The target was alkyl hydroperoxide reductase from Bacilli.

Target sequence: MAKSIKSGLKKSGYLIPLVLISYFVYIHFFHDAENNQTKGAAIAPEFTLKDLDGNIHSLSDYSGSGVVVNFWATYCPPCQKEMPTIEKAYQEFQDQGIEVLAINVGEPALFVHSFISKNNVSFPILLDRDEQVSKTYGVLNLPITLFIKDGEIMEEINGELTEQTLRDNMEKMITK

Starting minibinder sequence: MNLSPQEKEAFRWMKKEFLENGVTPEFLDHFKGMMGITEEQFLEEFRKYVTEEEFQEFLRQLQ

All structures and outcomes described here came from computation rather than laboratory measurement.

The first candidate carried W13S and M34K, and its predicted affinity fell sharply. In the starting binder, Trp13 on helix 1 hydrogen-bonded to the backbone of target Gly106 and lay against Glu107, Pro108 and Phe111, while Met34 on helix 2 also met Phe111. The candidate could not be placed reliably on the target. Both replacements probably stripped nonpolar cover from Phe111, but their effects were not separated.

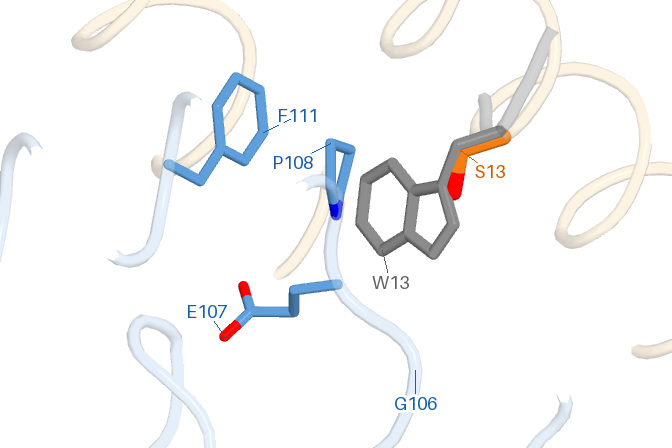
W13S laid onto the earlier pose near Gly106, Glu107, Pro108 and Phe111, with the old side chain gray, the new one orange and target residues blue. Only one of the repeated predictions is pictured each time, with dashes for its possible hydrogen bonds; a bond that most other predictions lack is treated as absent in the text.

With Q6E, on helix 1, predicted affinity rose. Glutamine and glutamate alike only grazed target Leu110, so the contacts did not explain the benefit of the added charge. This candidate became the parent sequence, the basis for further replacements.

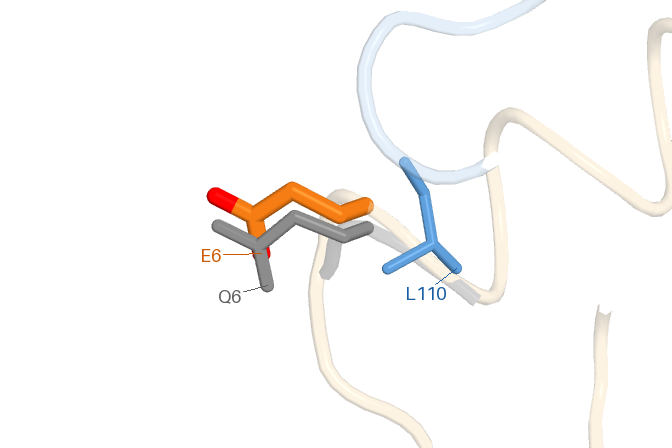
Q6E beside target Leu110.

Combining A10V with M34W was predicted to be severely damaging. In the parent sequence, binder Ala10 fitted against target Pro108 and Phe111, and binder Met34 shared that aromatic ring. No dependable complex emerged for the candidate. Branched valine, bulky tryptophan or both may have crowded this closely fitted patch.

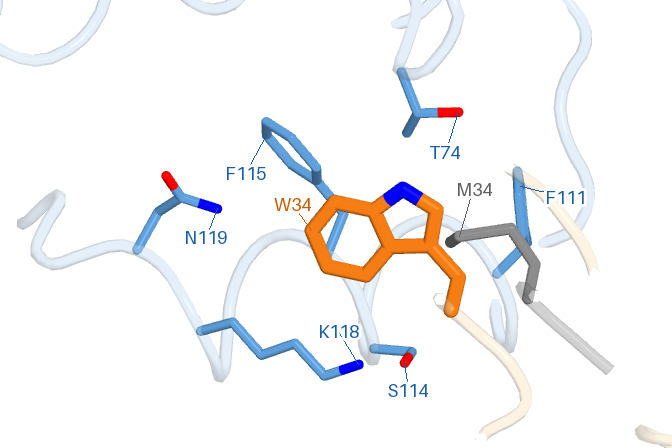
M34W among target Thr74, Phe111, Ser114 and Phe115.

A candidate bearing A10G and F31A had lower predicted affinity. Binder Gly10 barely reached target Pro108 and Phe111, where the alanine methyl had rested, while Ala31 on helix 2 still met Phe111 with a much smaller side chain. Binder Met34 gained contacts with target Ser114 and Phe115, and binder Met35 with Leu110, but these apparently did not make up for the lost nonpolar surface or glycine's poor helix propensity.

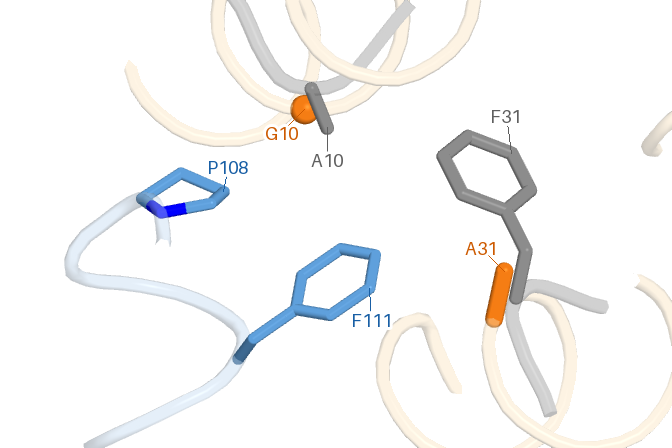
A10G and F31A with target Pro108 and Phe111.

E9K together with A10L made the design far less likely to bind, by the model. Binder Glu9 had formed a salt bridge with target Arg129, and Ala10 had sat close to target Pro108 and Phe111. The new arrangement was uncertain, but lysine could have repelled the arginine, and leucine may have lacked room.

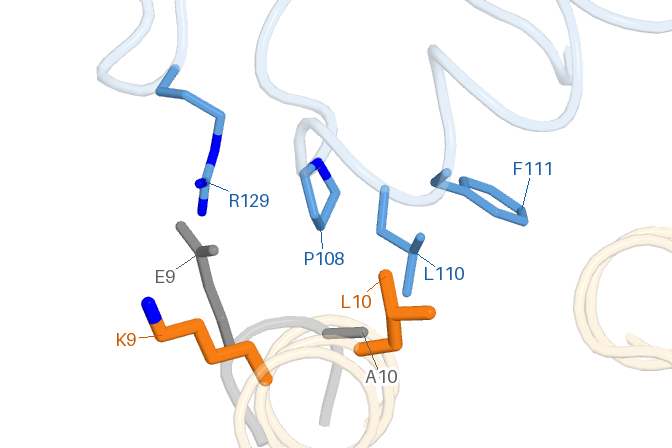
E9K and A10L near target Pro108, Leu110, Phe111 and Arg129.

The pair K16Y and F31L was predicted to be tolerated, with no clear change, and was not retained. Binder Lys16 had brushed target Glu131, whereas Tyr16 found no lasting partner. Leu31 kept the contact with target Phe111, and binder Met14 and Met35 gained packing against Phe111 and Leu110, respectively. Binder Glu17 also ceased to lie near the like-charged Glu131, yet these adjustments brought no net benefit.

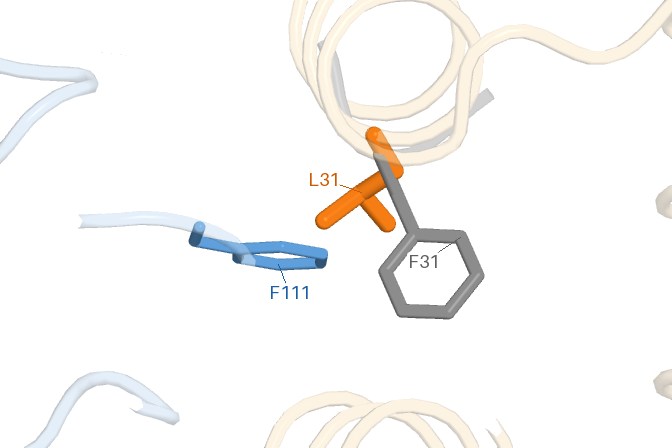
F31L beside target Phe111.

Predicted affinity fell steeply with E7D and A10L, and no reliable binding geometry was found. Binder Glu7 had only skimmed target Leu110, whereas Ala10 had nestled against Pro108 and Phe111. Leucine's bulk was therefore the likelier cause, although it was not tested alone.

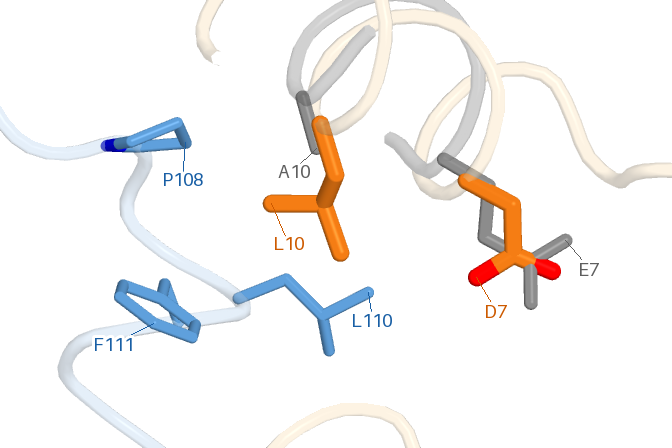
E7D and A10L with target Pro108, Leu110 and Phe111.

The neighbouring helix 2 replacements H30N and F31I lowered predicted affinity. Binder His30 had hydrogen-bonded to target Thr74 and packed against both Thr74 and Tyr75; asparagine preserved only the hydrogen bond. Ile31 still touched target Phe111, but the binder shifted, and its Met34 engaged target Ser114. Loss of the histidine ring's packing may have mattered, as may isoleucine's branching close to the helical backbone.

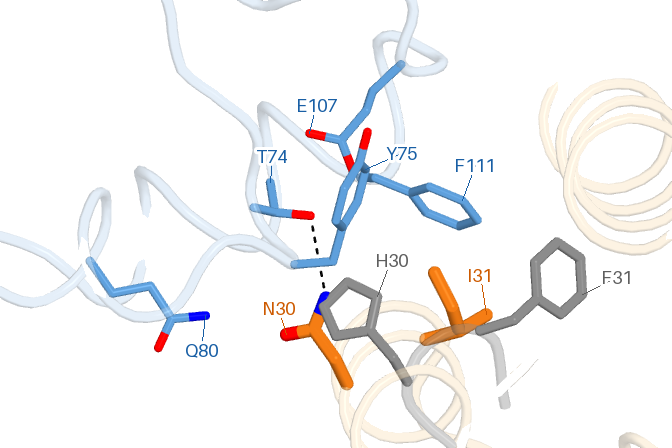
H30N and F31I near target Thr74, Tyr75 and Phe111.

When E9Q was paired with A10M, predicted affinity was much lower, and the binder's position was unresolved. Neutral glutamine could not reproduce the salt bridge to target Arg129, and methionine needed more room than alanine beside target Pro108 and Phe111. Each enlargement of Ala10 had accompanied a large loss, suggesting a steric limit, though always alongside another replacement.

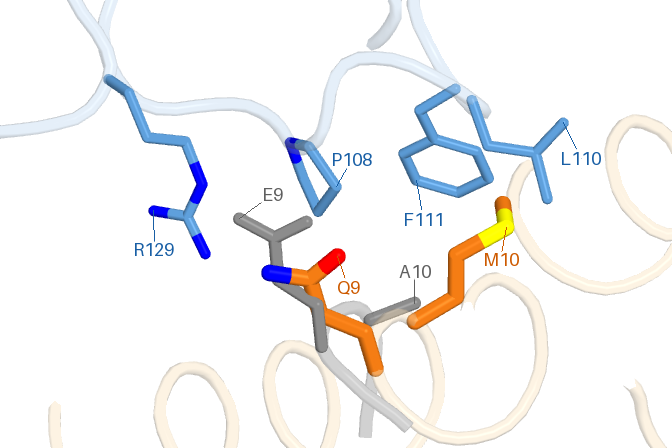
E9Q and A10M near target Pro108, Leu110, Phe111 and Arg129.

E20R and F46W were together predicted to be advantageous. Binder Glu20, on helix 1, had lacked a steady partner, but Arg20 formed a salt bridge with target Glu131. Position 46, on helix 3, made no sustained target contact with either side chain, while binder Met34 gained packing against target Phe115. Charge pairing offered the simplest explanation, although tryptophan could have acted through the binder's fold. Both replacements entered the parent sequence.

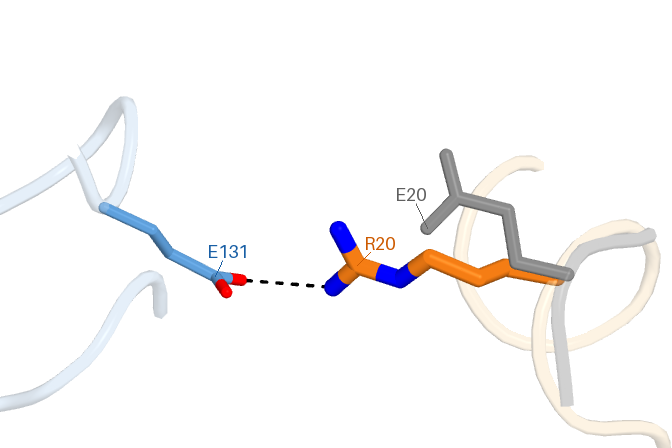
E20R beside target Glu131.

M35L, on helix 2, left predicted affinity essentially unchanged and was not kept. Leucine lay against target Phe111 as methionine had, consistent with their similar nonpolar character. Binder Glu6 gained packing against target Leu110, while binder Ala10 lost it with Pro108, and binder Met34 with Thr74 and Phe115.

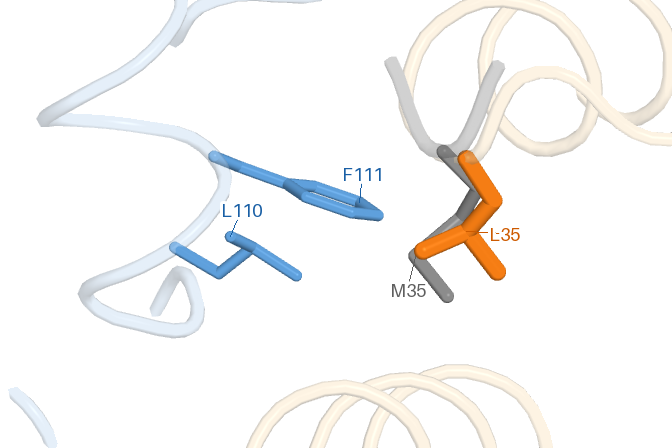
M35L with target Leu110 and Phe111.

The single replacement M34Q was predicted to be damaging. Binder Met34 had rested among target Thr74, Phe111, Ser114 and Phe115. Glutamine hydrogen-bonded to Ser114 and the Phe111 backbone but retained packing only with Phe111. Even with a new salt bridge from binder Lys16 to target Glu131, the polar contacts apparently did not repay the lost packing and the cost of taking an amide out of water.

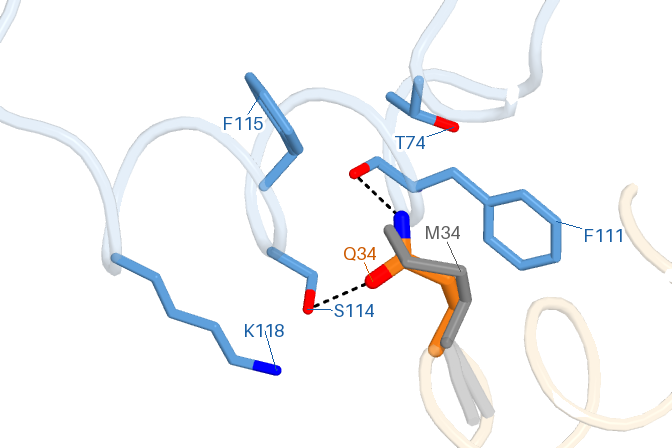
M34Q among target Thr74, Phe111, Ser114 and Phe115.

With M34Q and M35L combined, predicted affinity was again lower than for the parent sequence. Binder Gln34 now hydrogen-bonded to target Thr74 as well, and Leu35 maintained contact with target Phe111. Binder Glu6 settled against target Leu110, but Ala10 lost its packing with target Pro108. Hydrogen bonding again seemed a poor substitute for methionine's broad nonpolar contact.

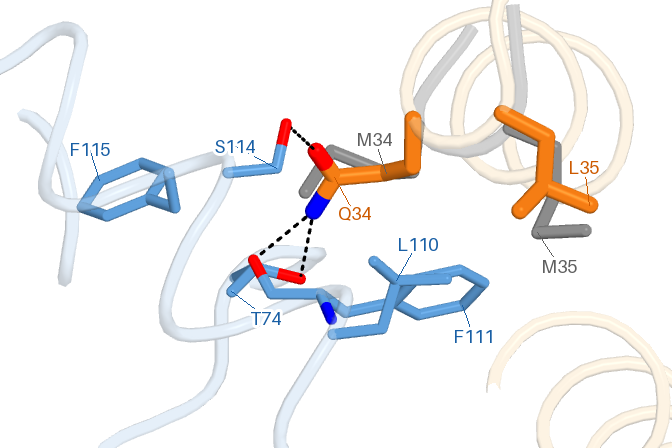
M34Q and M35L near target Thr74, Leu110, Phe111 and Ser114.

A candidate with E6D and F31L was more likely to bind, by the model, and became the parent sequence. Binder Asp6, like glutamate, hardly touched target Leu110, and Leu31 stayed against Phe111. Binder Met14 and Met35 gained packing with target Phe111 and Leu110, respectively, while Met34 lost contact with target Phe115 and gained a backbone hydrogen bond to Ser114. The smaller leucine may have let its neighbours settle closer, but F31L had brought no gain alongside K16Y, so it could not be credited alone.

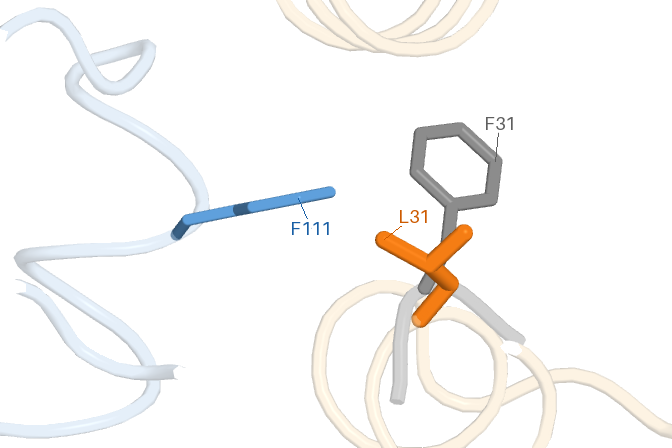
F31L next to target Phe111.

F27I, on helix 2, caused a large fall in predicted affinity. Both side chains contacted target Tyr75, but binder Ala10 lost its packing with target Pro108. Binder Met34 lost contact with target Thr74 and merely leaned on Ser114 instead of hydrogen-bonding to it. The aromatic ring probably matched Tyr75 better and helped seat both helices.

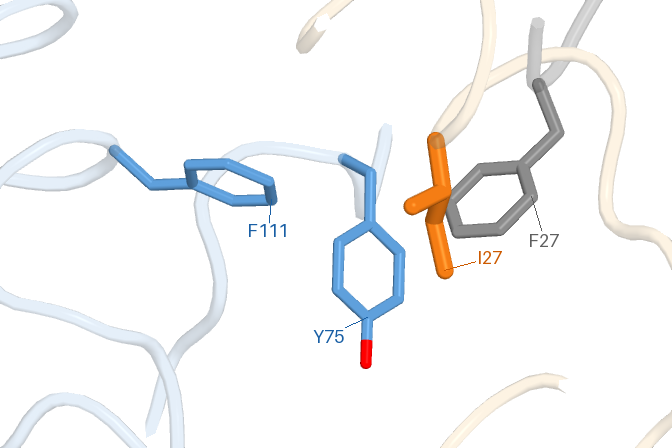
F27I with target Tyr75 and Phe111.

The reversion L31F, joined with M35L, gave lower predicted affinity. Both binder positions still met target Phe111, but Leu35 lacked methionine's packing against Leu110, which binder Asp6 now touched. Contacts from binder Ala10 to target Pro108 and from binder Met14 to Phe111 disappeared, as did the Met34 backbone hydrogen bond to target Ser114. The pair seemingly undid the closer fit around Phe111, and the parent sequence stood.

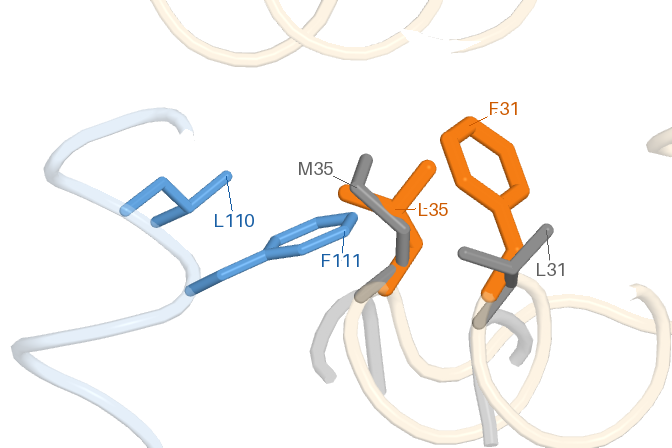
L31F and M35L beside target Leu110 and Phe111.

The best design overall carried Q6D (by way of Q6E), E20R, F31L and F46W. Its complex was modelled with confidence, and its predicted affinity was far higher than that of the starting binder.

Final sequence: MNLSPDEKEAFRWMKKEFLRNGVTPEFLDHLKGMMGITEEQFLEEWRKYVTEEEFQEFLRQLQ

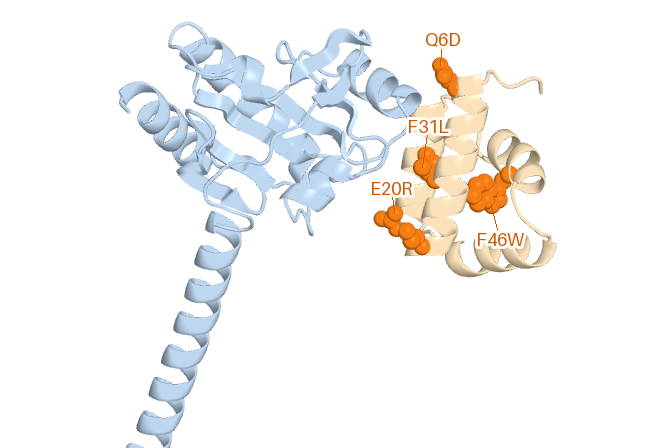
The whole final complex, with the target pale blue, the binder pale orange and side chains that differ from the start as orange spheres.

The predictions favored a binder that surrounded target Phe111 with closely fitted nonpolar side chains: Ala10, Trp13, Met14, Leu31, Met34 and Met35. Alanine appeared to suit the narrow space at position 10, tryptophan at 13 supplied both broad packing and a hydrogen bond, and flexible methionine outperformed glutamine at 34. Position 31 accepted leucine or phenylalanine, and position 35 tolerated leucine in at least one background. Aromatic Phe27 and His30 covered target Tyr75, with the histidine also bonding to Thr74.

At the edges, the favored designs kept binder Glu9 opposite target Arg129 and an acidic residue at position 6. They also carried Arg20 with Trp46, although the salt bridge to target Glu131 was not among the final design's main contacts. The predictions argued most directly against isoleucine at 27 and glutamine at 34. On the weaker evidence of paired replacements, they also discouraged resizing Ala10, removing the rings at 13 or 30, losing the negative charge at 9, and placing lysine or tryptophan at 34.